The target is the ATP-dependent Clp protease adaptor ClpS from the Bacteroidota/Chlorobiota group.

Target sequence: MPYFPTEHTDTLLAEDTVTGLQSHVILYNDDEHTIEEVVVQIVLATGYSFPYAMKLTMAVHTSGKETVFTGTISDCLRVASVLQEIQLQTEIVF

Starting nanobody, numbered sequentially along the chain: QVQLVESGGGLVQAEGSLRLSCLVSGDVPFPRYLGWYRQAPGKQREFVARIRSNGNIKYADSVRGRFTISKDNSKKTLYLQMGSLQPEDTAVYYCRLLDFRDYWGQGTQVTVSS

A model of the two together, with the target as the first chain:
């Protein structure tokens, strides 16, 4: 008699419905990029407006780091990948 | 428009000292980064020292303890005080300002004779 009380199914379903638990992409300040380069790359990675990307870039500059994107882990990986194309330093936090 | 002009280079004997200056002209309200780089013949340009807008200072390991970076905001001038100079410090020294755009000076020659 097969028995399948599996927490995996419930966990996966609960994780799918609670995947609103967000991941975050942190961008770190560096000594290599101009403000213009960082702003453009944030726009490319996220689709944000230039003014908002500029605001984020200035926050990275003044604070040393800033959360520049929040979303699913899959989206955060995509955003981080685009930022890293020009060697920006990023971290994904959960 | 922003321009960077280095001065203070020259010929100096080993163990001697020099002070480099970099005059920043033009409107740059609050630069992220002011720094010094150098390029010896046949070598790639290398980092020497920098000051960030928050006052944080960094030195290359090869110059730590011998060089001091500073700035005078009223004169819009970045300085590099170089002490205990060695022949290996011979290079063209460049001033760098990193902000919205990346600005470099034309360089000043430093030659350290043995």
């Amino acid at each position: 008699m097969p028995y399948f009380p599996t927490e995996h199914t419930d966990t996966l379903l609960a994780e799918d419905t609670v995947t609103g638990l967000q991941s975050h992409v942190i961008l770190y300040n560096d000594d290599e990029h101009t403000i213009e380069e960082v702003v453009v790359q944030i726009v490319l990675a996220t689709g944000y407006s230039f003014p908002y990307a500029m605001k984020l870039t200035m926050a990275v500059h003044t604070s040393g780091k800033e959360t520049v994107f929040t979303g699913t882990i899959s989206d955060c990986l995509r955003v981080a990948s685009v930022l890293q194309e020009i060697q920006l330093q990023t971290e994904i936090v959960f | 428009q922003v321009q960077l002009v280095e001065s203070g280079g020259g010929l100096v004997q080993a163990e001697g000292s020099l002070r480099l200056s970099c005059l920043v002209s033009g409107d740059v309200p609050f630069p992220r980064y002011l720094g010094w780089y150098r390029q010896a013949p046949g070598k790639q340009r290398e980092f020497v020292a920098r000051i960030r807008s928050n006052g944080n200072i960094k030195y290359a390991d090869s110059v730590r303890g011998r060089f001091t970076i500073s700035k005078d905001n009223s004169k819009k001038t970045l300085y590099l005080q170089m002490g205990s100079l060695q022949p290996e410090d011979t290079a063209v020294y460049y001033c760098r300002l990193l902000d919205f755009r990346d600005y470099w000076g034309q360089g000043t020659q430093v030659t350290v004779s043995s």

All structures and binding changes described here are computational predictions, unconfirmed by measurement.

## Candidate 1: R52E

The substitution is R52E, and the predicted effect is a far looser hold on the target. In the starting design, our first template, R52 in CDR2 forms a salt bridge with target D31. With glutamate there, no reliable pose emerges, plausibly because like charges now face each other. The template keeps R52.

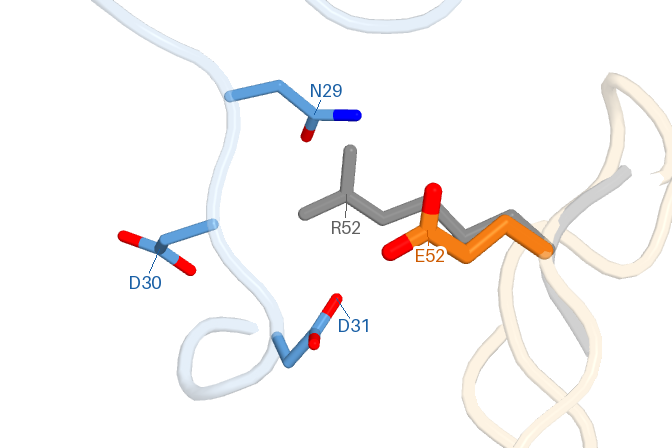
R52E, laid onto the earlier pose, with the old side chain gray, the new one orange and target N29, D30 and D31 blue. Dashes in these pictures mark polar contacts in a single prediction; a bond that most other predictions lack is treated as absent in the text.

## Candidate 2: R50H

R50H is predicted to make the nanobody a much looser binder than the template. R50, also in CDR2, makes a second salt bridge to target D31, and the histidine variant cannot be placed with confidence. Being shorter and mostly uncharged, histidine probably cannot sustain that pairing. R50 stays.

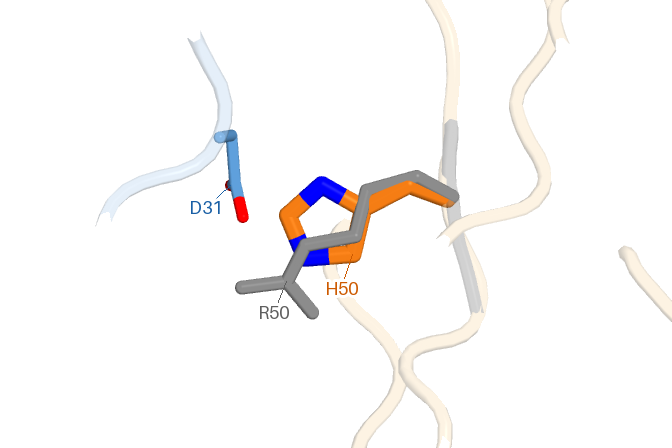
R50H, laid onto the earlier pose, beside target D31.

## Candidate 3: R96K

Once R96K is introduced, modelled binding becomes far weaker. R96 in CDR3 hydrogen-bonds to the backbone of target D31, whereas the lysine variant finds no dependable pose. Since the charge is preserved, the result suggests that arginine's reach or its flat array of hydrogen-bond donors matters. The template is unchanged.

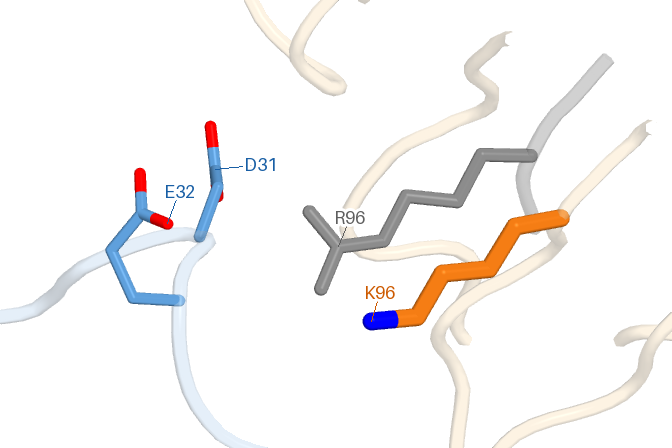
R96K beside target D31 and E32.

## Candidate 4: F30Y and D99A

F30Y with D99A is a predicted improvement on the template. In CDR1, F30 has no lasting target contact, while Y30 rests against target I35, M54 and M58, a hydrophobic helical surface suited to an aromatic ring. In CDR3, A99 keeps the backbone-to-backbone hydrogen bond that D99 makes with target I35. Binder R32 loses a hydrogen bond to target H61.

The new packing may help, as may removing a negative charge near an acidic site, but neither substitution is tested alone. Both enter the template.

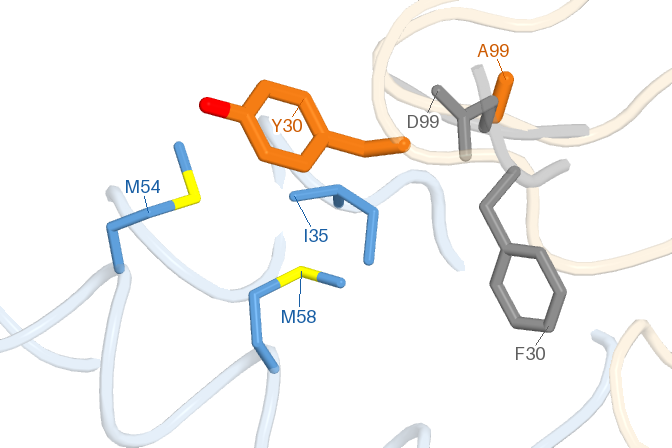
F30Y and D99A, with the old binder laid onto the new pose, near target I35, M54 and M58.

## Candidate 5: R52P and F100S

As far as predicted binding goes, R52P with F100S is highly detrimental. In the template, R52 pairs with target D31, and F100 in CDR3 lies against target I35, E36 and M54. The variant has no trustworthy pose. Proline removes a charge and constrains the backbone, while serine removes a large nonpolar surface, so either could be responsible. Neither is kept.

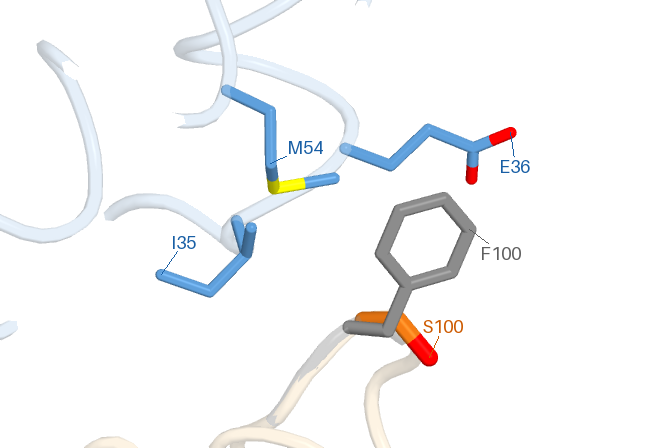
F100S, laid onto the earlier pose, near target I35, E36 and M54.

## Candidate 6: R101K and D102Q

Together, R101K and D102Q help computed binding. In CDR3, K101 preserves the salt bridge that R101 makes with target E36, and Q102, like D102, only grazes target T34. Elsewhere, the hydrogen bond from binder R96 to the backbone of target D31 reappears, while binder Y30 loses contact with target I35.

The local contacts hardly change, so they do not explain the gain, although shedding another negative charge may suit this acidic surface. Both substitutions join the template.

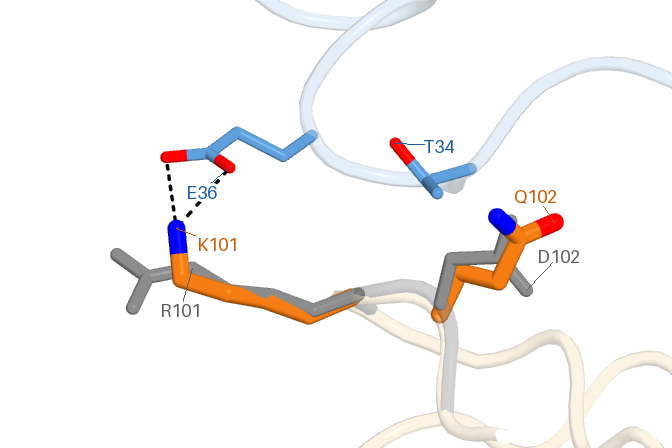
R101K and D102Q beside target T34 and E36.

## Candidate 7: L98R

With L98R, the expected hold on the target is far looser. L98 in CDR3 nestles against D31, H33 and T34 of a target loop, and the arginine variant yields no convincing pose. A long, charged side chain probably fits poorly into the space leucine fills. L98 is retained.

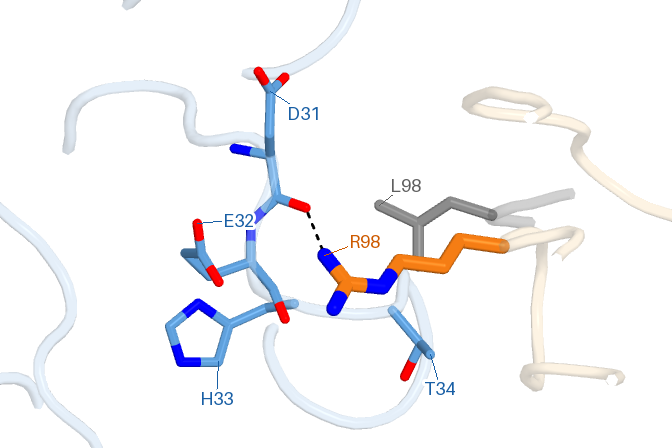
L98R beside target D31, E32, H33 and T34.

## Candidate 8: Y33H

Y33H is predicted to make the nanobody bind much more loosely than the template. Y33 in CDR1 leans on target D31 and hydrogen-bonds to its backbone. The new histidine instead bonds to target N29 and touches target H61.

Binder P31 gains contact with target M58, but binder R32 loses its hydrogen bonds to target N29 and the D30 backbone, along with its salt bridge to D30. The histidine may be competing with its neighbour for the same site. It is not carried forward.

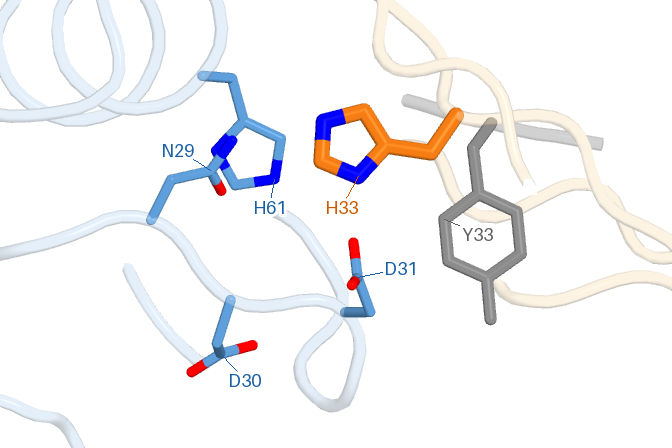
Y33H among target N29, D30, D31 and H61.

## Candidate 9: F100R and K101Y

Once F100R and K101Y are introduced, the nanobody becomes a far weaker binder in the model. R100 keeps the backbone hydrogen bonds to target T34 and E36 and adds a salt bridge to E36, but the phenylalanine's packing against target I35, E36, F50 and M54 disappears. Y101 lies against target E36 without lysine's salt bridge.

In effect, the salt bridge moves by one position while hydrophobic contact is lost, which may account for the decline. The template stands.

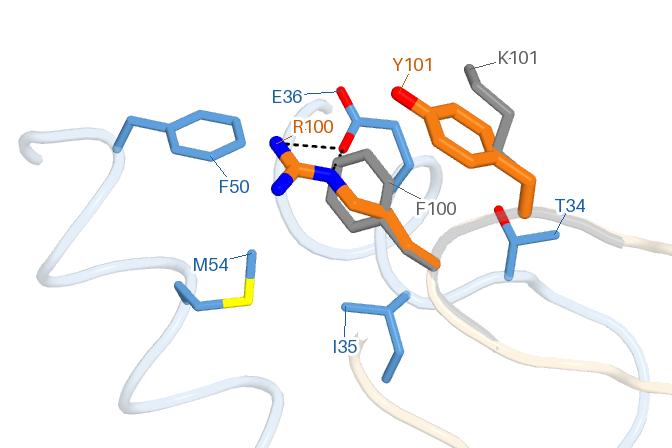
F100R and K101Y near target T34, I35, E36, F50 and M54.

## Candidate 10: Y33S

Y33S is a computed improvement on the template. The tyrosine's hydrogen bond and packing with target D31 vanish, and serine makes no persistent contact of its own, so the contacts do not explain the gain. One reading that also fits Y33H is that a small side chain here leaves the nearby binder arginines undisturbed. S33 becomes part of the template.

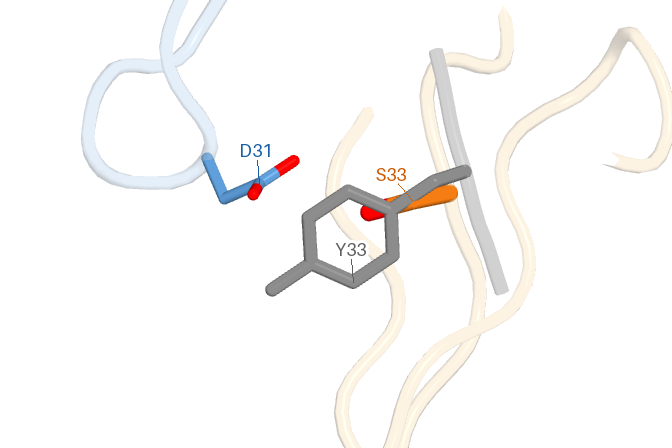
Y33S beside target D31.

## Candidate 11: R32S and F100V

For modelled binding, R32S with F100V is strongly detrimental. R32 in CDR1 hydrogen-bonds to target N29 and the backbones of D30 and H33, forms a salt bridge with D30, and lies against I35 and H61. Serine maintains none of this. V100 keeps its backbone hydrogen bonds but loses the ring's packing against target I35, E36 and M54.

Binder P31 now meets target I35, M58 and H61, while binder Y30 leaves M58. This rearrangement apparently cannot make up for two large side chains, and both substitutions are dropped.

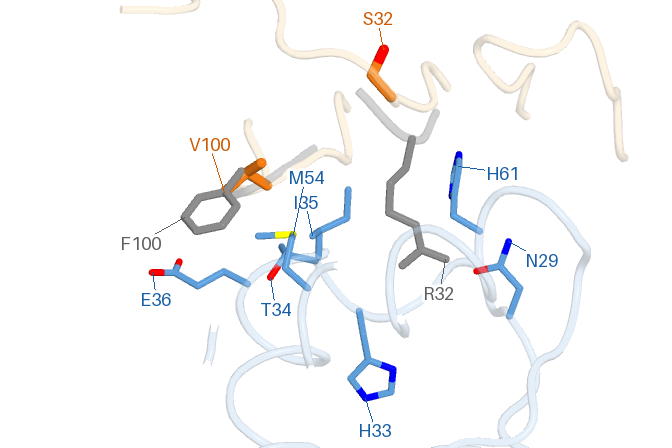
R32S and F100V near target N29, H33, I35, E36, M54 and H61.

## Candidate 12: R50S

R50S greatly hurts predicted binding. Serine still hydrogen-bonds to target D31, but arginine's salt bridge and packing there are gone, and binder R32 loses its salt bridge to target D30. Taken with R50H, this suggests that position 50 needs length and positive charge as well as polarity. The template keeps R50.

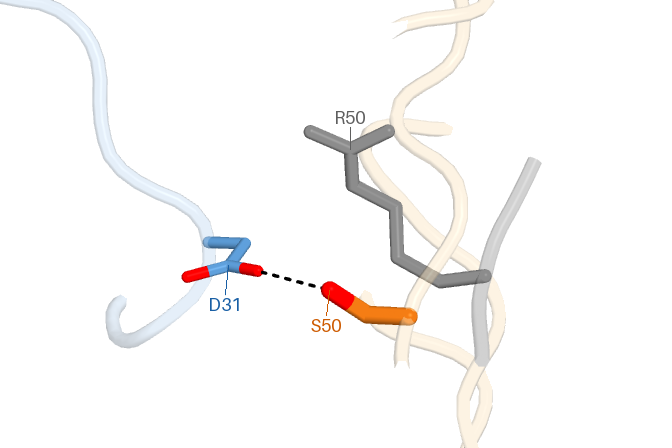
R50S beside target D31.

## Candidate 13: R52H

The substitution is R52H, and the computed hold on the target is much looser. The salt bridge to target D31 gives way to a hydrogen bond with target N29, and binder S53 gains one with target H61. These neutral bonds seem a poor exchange for a charge pair on the acidic loop. R52 stays.

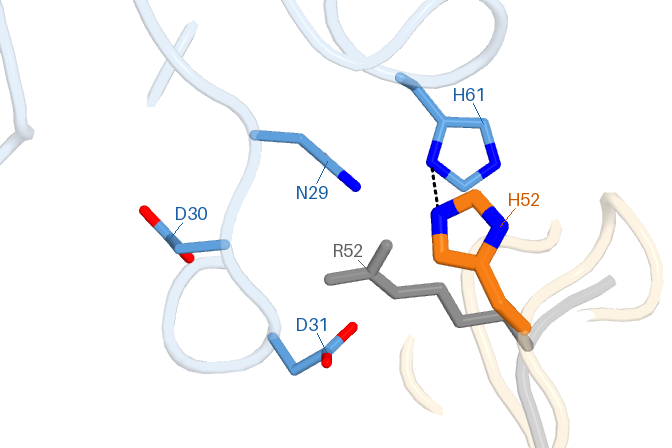
R52H among target N29, D30, D31 and H61.

## Candidate 14: R32D

R32D is expected to make the nanobody a looser binder than the template. Aspartate touches and hydrogen-bonds to target H61, but gives up arginine's contacts with target N29, D30, H33 and I35. A short acidic side chain probably cannot span that site or satisfy its hydrogen-bond acceptors. The template is unchanged.

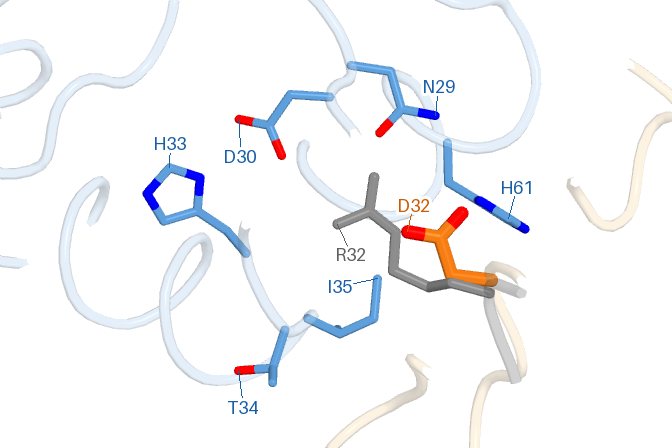
R32D among target N29, D30, H33, T34, I35 and H61.

## Candidate 15: R32G and R52N

Once R32G and R52N are introduced, predicted binding becomes weaker. G32 holds none of arginine's contacts, and N52 only brushes target N29 and D31, with no salt bridge. Binder K101 gains packing against target E36. Losing two arginines plausibly explains the decline, though the contacts leave unclear why it is milder than with R52H alone. Neither substitution is kept.

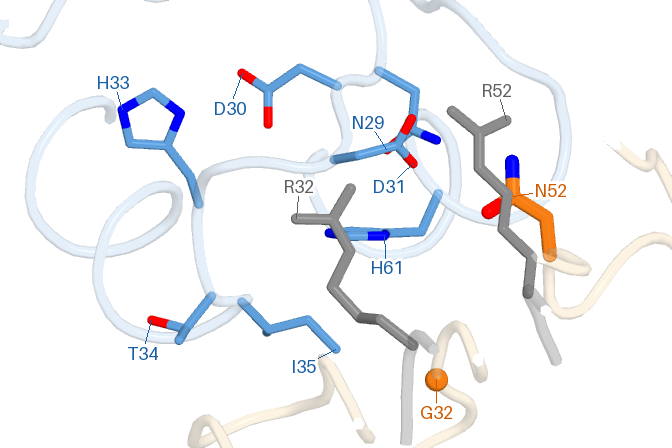
R32G and R52N near target N29, D30, D31, H33, I35 and H61.

## Candidate 16: L98F

L98F is a large predicted regression from the template. Leucine fits against target D31, H33 and T34, while the phenylalanine variant cannot be reliably positioned. Because phenylalanine is also hydrophobic, this result and L98R together point to a constraint on size or shape. L98 remains.

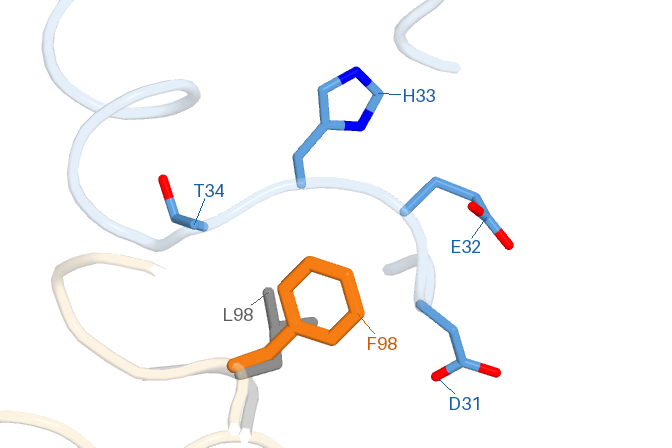
L98F beside target D31, E32, H33 and T34.

## Candidate 17: R32H and L98I

As far as computed binding goes, R32H with L98I is severely detrimental. The network of binder R32 shrinks to a glancing contact with target H61, and I98 keeps target T34 but loses D31 and H33. Binder R96 also loses its bond to the backbone of target D31.

As in candidate 11, binder P31 settles against target I35, M58 and H61 while binder Y30 leaves M58. Isoleucine's different branching may matter, but its effect cannot be separated from that of R32H. The template stands.

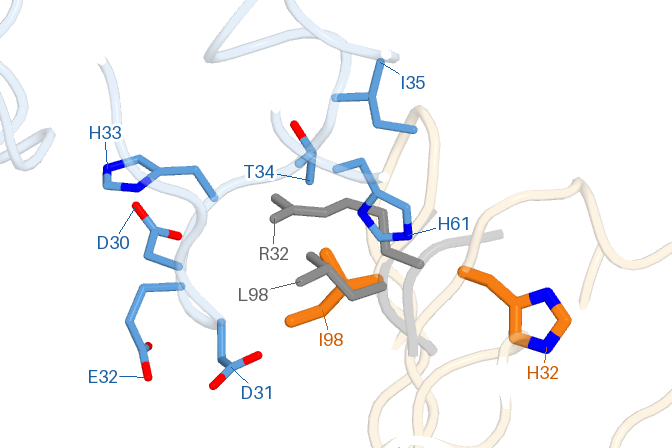
R32H and L98I near target D30, D31, H33, T34, I35 and H61.

## What the predictions favor

The best design is candidate 10, which carries F30Y, Y33S, D99A, R101K and D102Q and is predicted to bind far better than the starting nanobody.

Final sequence: QVQLVESGGGLVQAEGSLRLSCLVSGDVPYPRSLGWYRQAPGKQREFVARIRSNGNIKYADSVRGRFTISKDNSKKTLYLQMGSLQPEDTAVYYCRLLAFKQYWGQGTQVTVSS

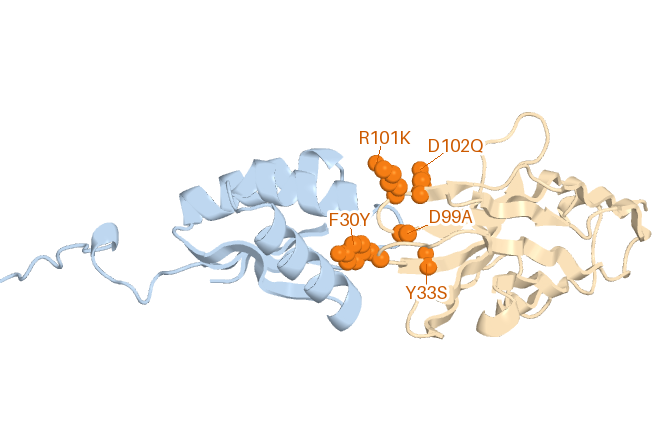
The final complex, with the target pale blue, the binder pale orange and the side chains that differ from the start as orange spheres.

The predictions favor a binder that surrounds the target's acidic loop with arginines. Binder R50 and R52 form salt bridges with target D31, R96 bonds to the backbone of target D31 and E32, and R32 reaches from target N29 and D30 to I35 and H61. Against the same loop, leucine is the preferred fit at binder position 98.

On the target's helices, the favored design uses aromatic rings: binder Y30 against target M54 and M58, and binder F100 against target I35, E36 and M54. Binder K101 supplies a positive charge for target E36, while positions 99 and 100 hydrogen-bond through their backbones. Small serine is favored at binder position 33, and neutral residues at 99 and 102 accompany gains, though only in paired substitutions.

The changes to avoid in the binder are replacing any of the four loop-binding arginines (even with lysine at 96), enlarging L98, placing histidine at 33 and, on evidence from paired substitutions, giving up the ring of F100.